Student: Here are the sequences.

The target, the peptide chaperone PqqD from Chthoniobacterales: MPNTEINPQSRPALAPKVRLQTDQVTGKTVLLYPEGLLQLNSTAQAVVSRCDGKISVDDILCSLGEEYEVGVETLRSDVSEIFSELHQRRLLVFNL

The starting nanobody, numbered sequentially rather than by an antibody scheme: QVQLVESGGGLVQPGGRLRLSCAASGFTGPIFEFQWYRQSPGTERELVAAIALLLGFTDYGDSVKGRFTISRDNAKTTVYLEMNSLKPEDTATYYCSAWGIFEPYWGRGTQVTVSS

Where do they meet?

Tutor: On target helices bearing S42, T43, Y68 and the stretch from T74 to R89, plus the neighbouring L38 to N41. The binder contributes F32 and E33 from CDR1, L54, L55 and F57 from CDR2, and W99, I101 and F102 from CDR3. Every structure and binding effect here is a computer prediction, with no laboratory test behind it.

Student: Which binds more strongly, the starting binder or its E33→P + L55→A + W99→S variant?

Tutor: The start, by a wide predicted margin. The variant has no reliable pose. It gives up E33's hydrogen bonds to target S42 and T43, and shrinks the side chains covering target Y68 and Q39 to N41. Any of these could matter.

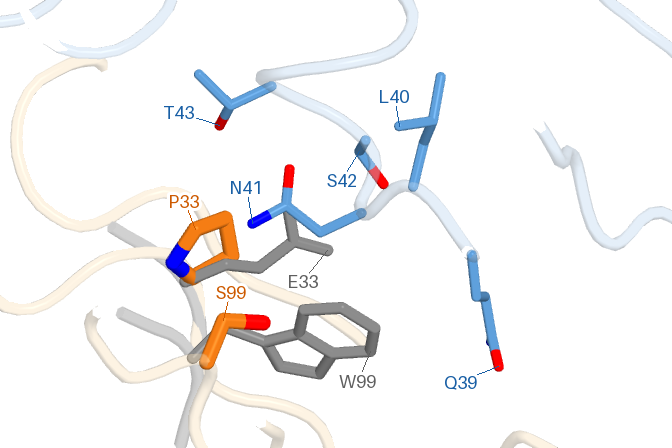
E33→P + W99→S overlaid on the earlier pose near target Q39 to T43, with old side chains gray, new ones orange and target residues blue. In every panel, a dashed line is a polar contact in that particular model; the description keeps to bonds found in a majority of the models.

Student: What should I expect from P30→K?

Tutor: Stronger binding, probably. This CDR1 proline has no steady contact, while lysine forms a salt bridge with target D78, apparently making use of an acidic patch. This becomes the best design so far, and we build on it.

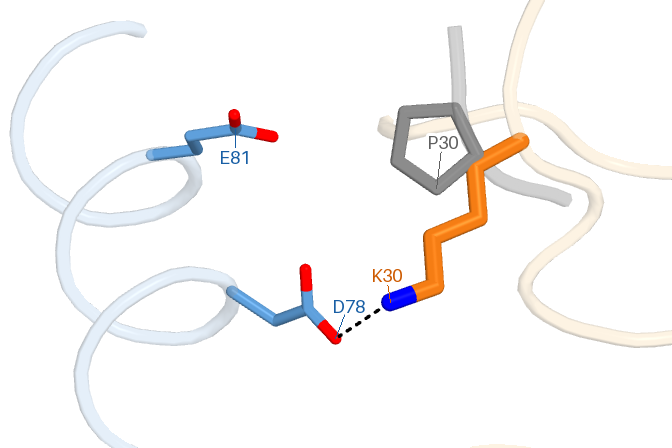
P30→K beside target D78 and E81.

Student: Would F32→Y + F57→Y + E103→D lose grip?

Tutor: Yes, its predicted grip loosens. The tyrosines add hydrogen bonds to target D78 and S42, but the shorter acid in CDR3 trades a salt bridge with target R89 for contacts with Q39. New hydrogen bonds may not repay the cost of shedding water.

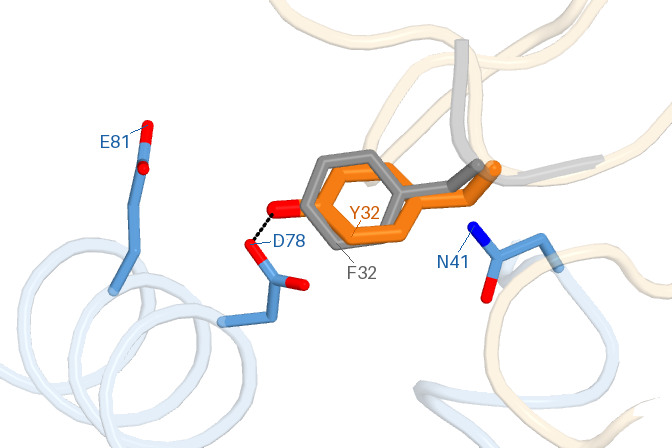
F32→Y with target N41, D78 and E81.

Student: Which way does affinity move with F57→R alone?

Tutor: Downward, in the prediction. Arginine still lies against target Y68 but lacks the ring's contact with S42. Binder E33 also loses its hydrogen bonds to target T43, which may contribute.

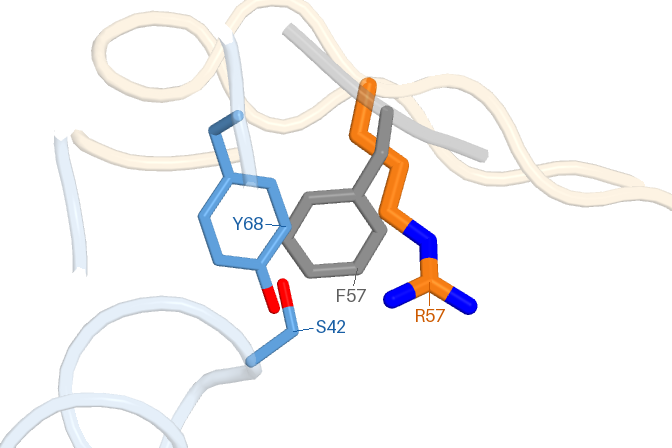
F57→R beside target S42 and Y68.

Student: Is the effect of A52→I + L54→S + F57→R positive, negative or null?

Tutor: Positive, as computed, making this the best design so far. In CDR2, I52 reaches target S42, and S54 gives up leucine's contact with target L75 but hydrogen-bonds to D78. Binder G100 and I101 gain backbone hydrogen bonds to target N41. Since F57→R alone scores poorly in comparison, the benefit presumably needs one or both companions.

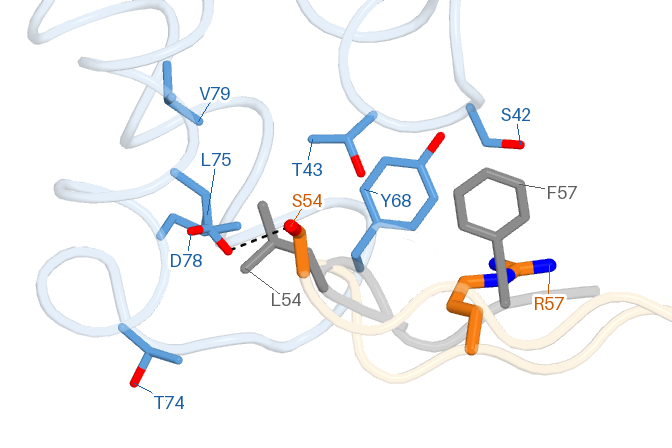
L54→S + F57→R among target S42, T43, Y68, L75 and D78.

Student: Does F32→K + R57→Y + F102→D tighten or loosen the modelled complex?

Tutor: It loosens it greatly. K32 pairs with target D78 and E81, but binder K30 loses its salt bridge. Y57 keeps touching target Y68. D102 pairs with target R89, yet sits near the like-charged E85 and abandons L40 and L86. Charge seems a poor substitute for the phenylalanines' packing.

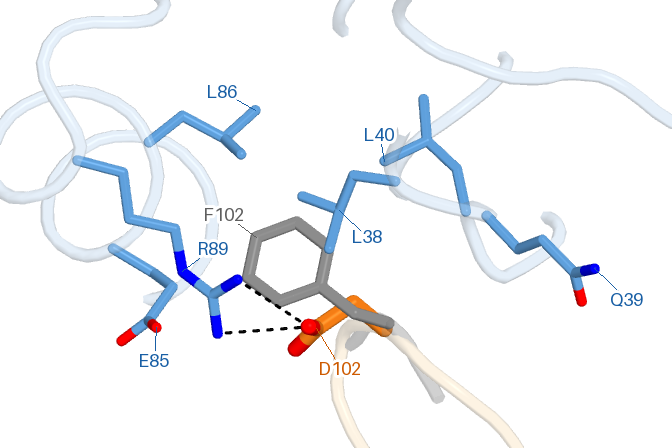
F102→D among target L38, L40, E85, L86 and R89.

Student: How does G29→R rank against the best design so far?

Tutor: They look equivalent in the prediction, so G29 stays. Arginine adds a salt bridge to target E85 where glycine has no steady contact. Perhaps water competes too well there.

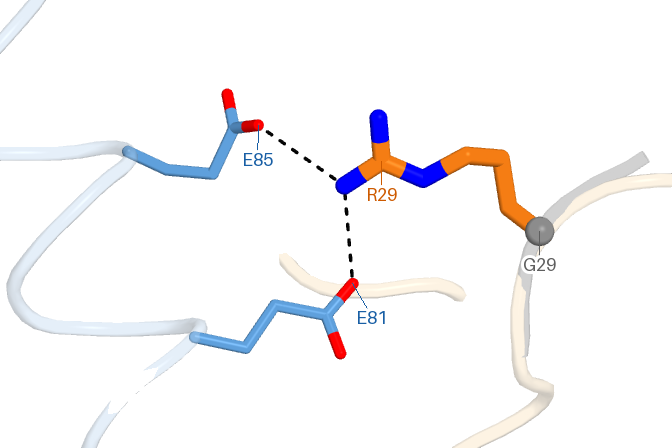
G29→R near target E81 and E85.

Student: What would you expect from R57→W + W99→Q + I101→R + F102→Y?

Tutor: Much weaker binding, likely, and no dependable pose emerges. Three CDR3 side chains that cover target L38 to N41 and the E85 helix become more polar together, a plausible but unproven cause.

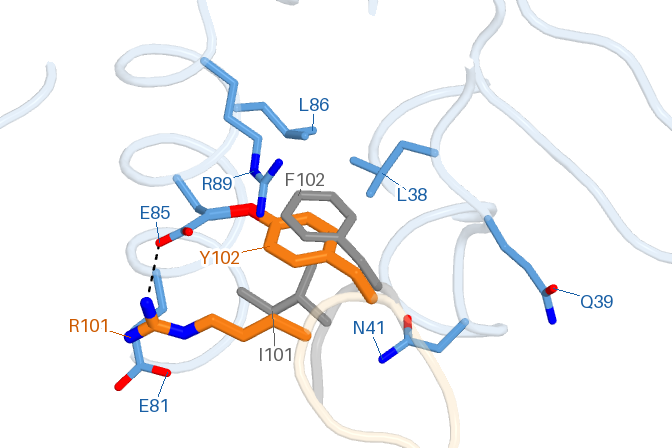
I101→R + F102→Y with target L38, N41, E81, E85 and L86.

Student: Would F32→M + L55→M + G100→K + I101→L lose grip?

Tutor: Yes, according to the model. M32 keeps only target D78, losing E81 and I82, and L101 also loses E81. M55 swaps target T43 for L75, while K100 keeps the backbone bond to N41. Shape may matter as much as greasiness along this helix.

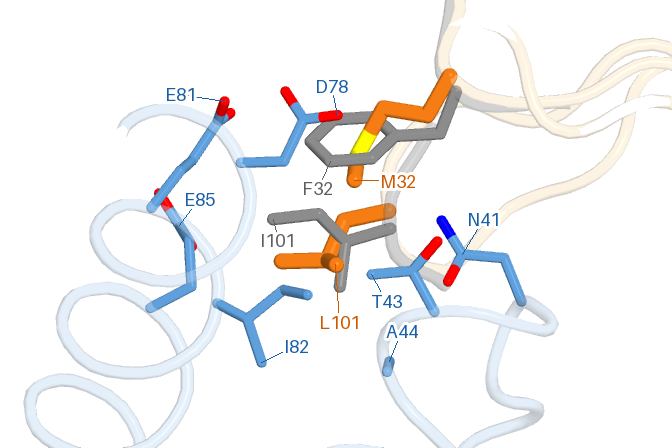
F32→M + I101→L near target N41, D78, E81, I82 and E85.

Student: Where does affinity go with E33→L + L55→I + G100→H + F102→N?

Tutor: Sharply down, in a prediction that yields no trustworthy pose. Leucine cannot make E33's side-chain hydrogen bonds to target S42, and asparagine is small and polar for F102's leucine-lined patch. The four mutations cannot be judged separately.

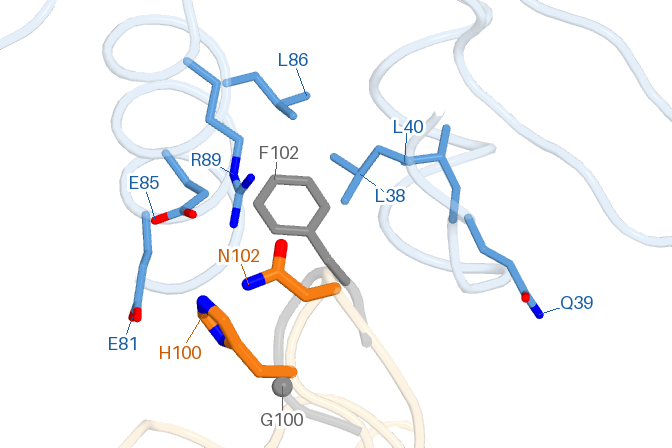
G100→H + F102→N with target L38, L40, E85 and L86.

Student: What is the effect of I101→R by itself?

Tutor: Negative, as predicted. Arginine forms salt bridges with target E81 and E85 but loses isoleucine's packing on I82, and binder F32 and F102 each lose a contact. Despite the surrounding acids, this spot seems to prefer a compact hydrophobe.

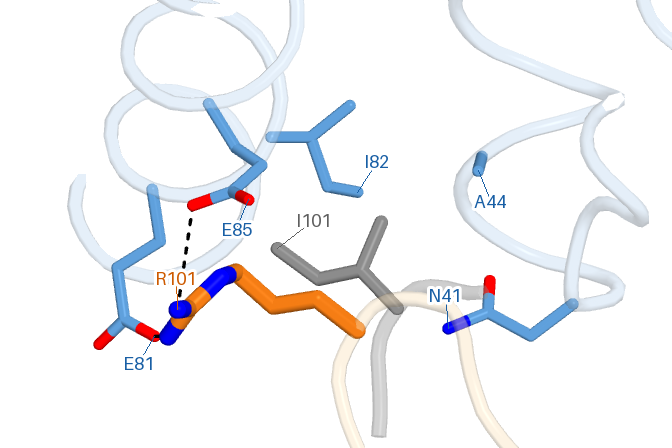
I101→R among target N41, E81, I82 and E85.

Student: Does S54→L + L55→F + W99→Y tighten the modelled complex?

Tutor: It loosens it. F55 reaches further, to target A46, L64 and L75, but L54 forfeits the hydrogen bond to D78. Y99 hydrogen-bonds to target Q39 while losing L40. Those losses may outweigh the added bulk.

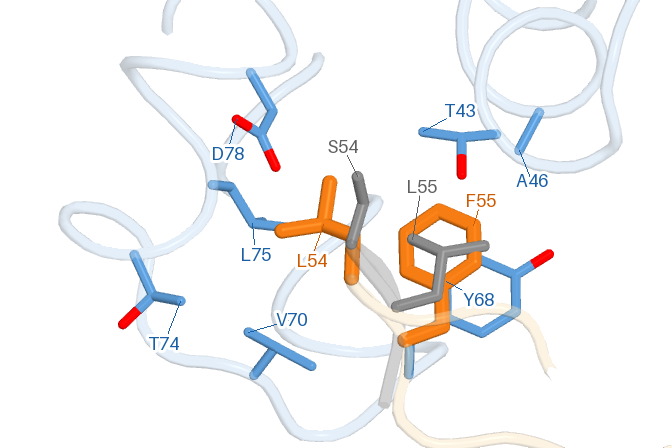
S54→L + L55→F near target T43, A46, Y68, L75 and D78.

Student: Rank K30→N + F32→Y + S54→G + F102→I against the best design so far.

Tutor: The variant is predicted to be far weaker. The salt bridge from binder 30 and the hydrogen bond from 54, both to target D78, disappear. Y32 hydrogen-bonds to target E81 but leaves I82, and I102 keeps only L38 and R89.

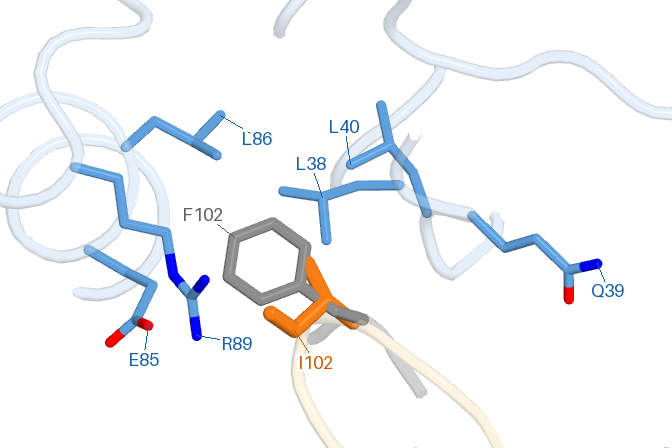
F102→I among target L38, L40, E85, L86 and R89.

Student: What should I expect from F34→M + L55→I + G100→L + P104→Q?

Tutor: Probably stronger binding, so this is now the best design so far. I55 leaves target T43 and nestles among Y68, V70, T74 and L75, while binder K30 gains a second salt bridge, to target E81. L100 keeps the backbone bond to target N41, Q104 only grazes Q39, and M34 makes no steady contact. I55 is an appealing explanation, but no variant isolates it.

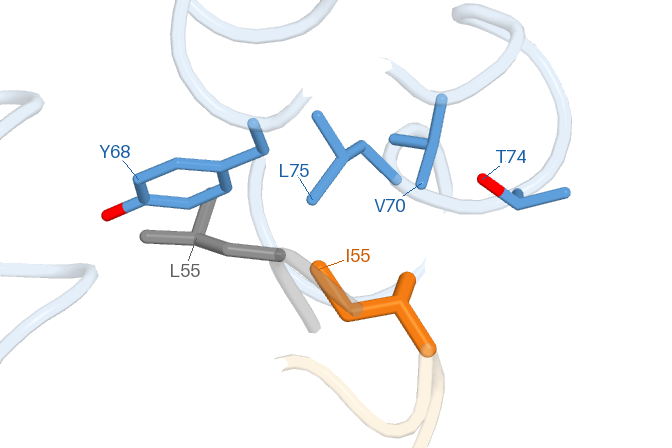
L55→I among target Y68, V70, T74 and L75, with the old binder overlaid on the new pose.

Student: Would F32→Y + R57→A + F102→L lose grip?

Tutor: Yes, the model loosens it considerably. Y32 again hydrogen-bonds to target E81 and loses I82, A57 scarcely reaches Y68, and L102 loses L40. Binder K30's bridge to target E81 also goes. Even a hydrophobic replacement may fill F102's space poorly.

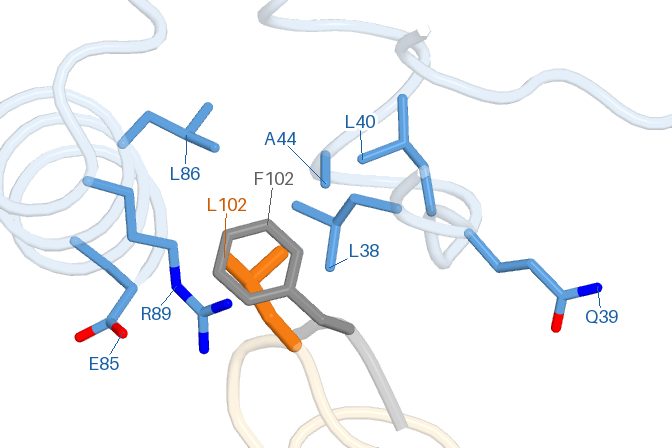
F102→L near target L38, L40, E85, L86 and R89.

Student: Which way does I52→L + L100→N + I101→G move affinity?

Tutor: Steeply downward, as computed. Glycine removes the side chain resting on target E81, I82 and E85, N100 loses the bond to N41, and L52 merely brushes Y68. Binder E33 loses contacts too, suggesting that the loops support one another.

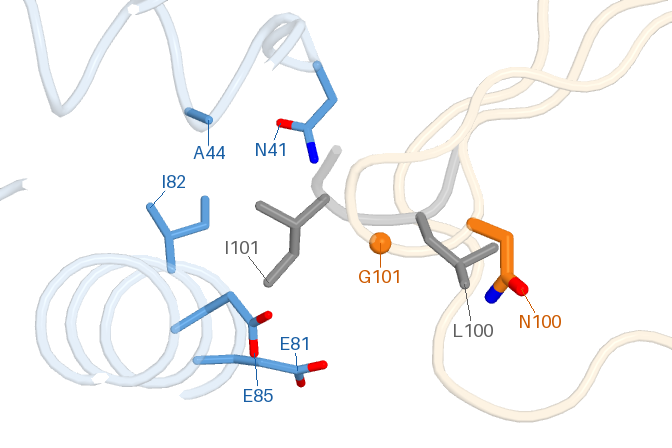
L100→N + I101→G near target N41, E81, I82 and E85.

Student: Is E33→Y positive, negative or null?

Tutor: Negative, in the prediction. Tyrosine retains hydrogen bonds to target S42 but misses the T43 backbone. Binder K30 and W99 also lose target E81 and L40, respectively. Glutamate probably suits this helix start better, since exposed backbone NH groups welcome a carboxylate.

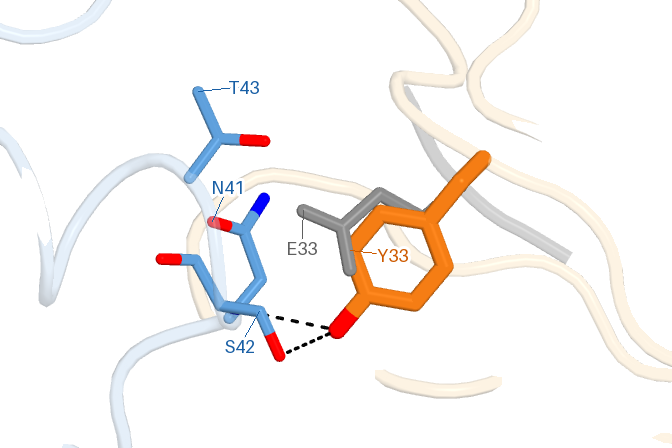
E33→Y beside target N41, S42 and T43.

Student: Which design is best overall?

Tutor: The one carrying P30→K + F34→M + A52→I + L54→S + L55→I + F57→R + G100→L + P104→Q. It is predicted to bind far better than the start, with a confidently modelled interface.

Its sequence: QVQLVESGGGLVQPGGRLRLSCAASGFTGKIFEMQWYRQSPGTERELVAAIILSIGRTDYGDSVKGRFTISRDNAKTTVYLEMNSLKPEDTATYYCSAWLIFEQYWGRGTQVTVSS

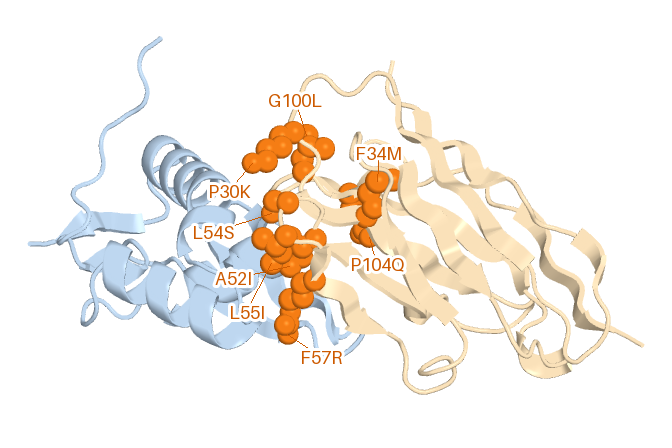
The whole final complex, with the target pale blue, the binder pale orange and side chains that differ from the start as orange spheres.

Student: So what does this target want from a binder?

Tutor: The predictions favor a hydrophobic CDR3: W99 over target Q39 to N41, I101 against I82, and F102 among L38, L40 and L86, with the binder backbone at 100 and 101 hydrogen-bonding to target N41. In CDR1, they favor K30 for target D78 and E81, F32 reaching I82, and E33 holding the backbone of S42 and T43. In CDR2, the favored combination has S54 bonding to target D78, with I52, I55 and R57 around Y68.

Single mutations support K30, E33 and I101, while the rest is inferred from combinations. The predictions argue against shrinking F102 or making it polar, and against trading hydrophobic packing for extra salt bridges or hydrogen bonds.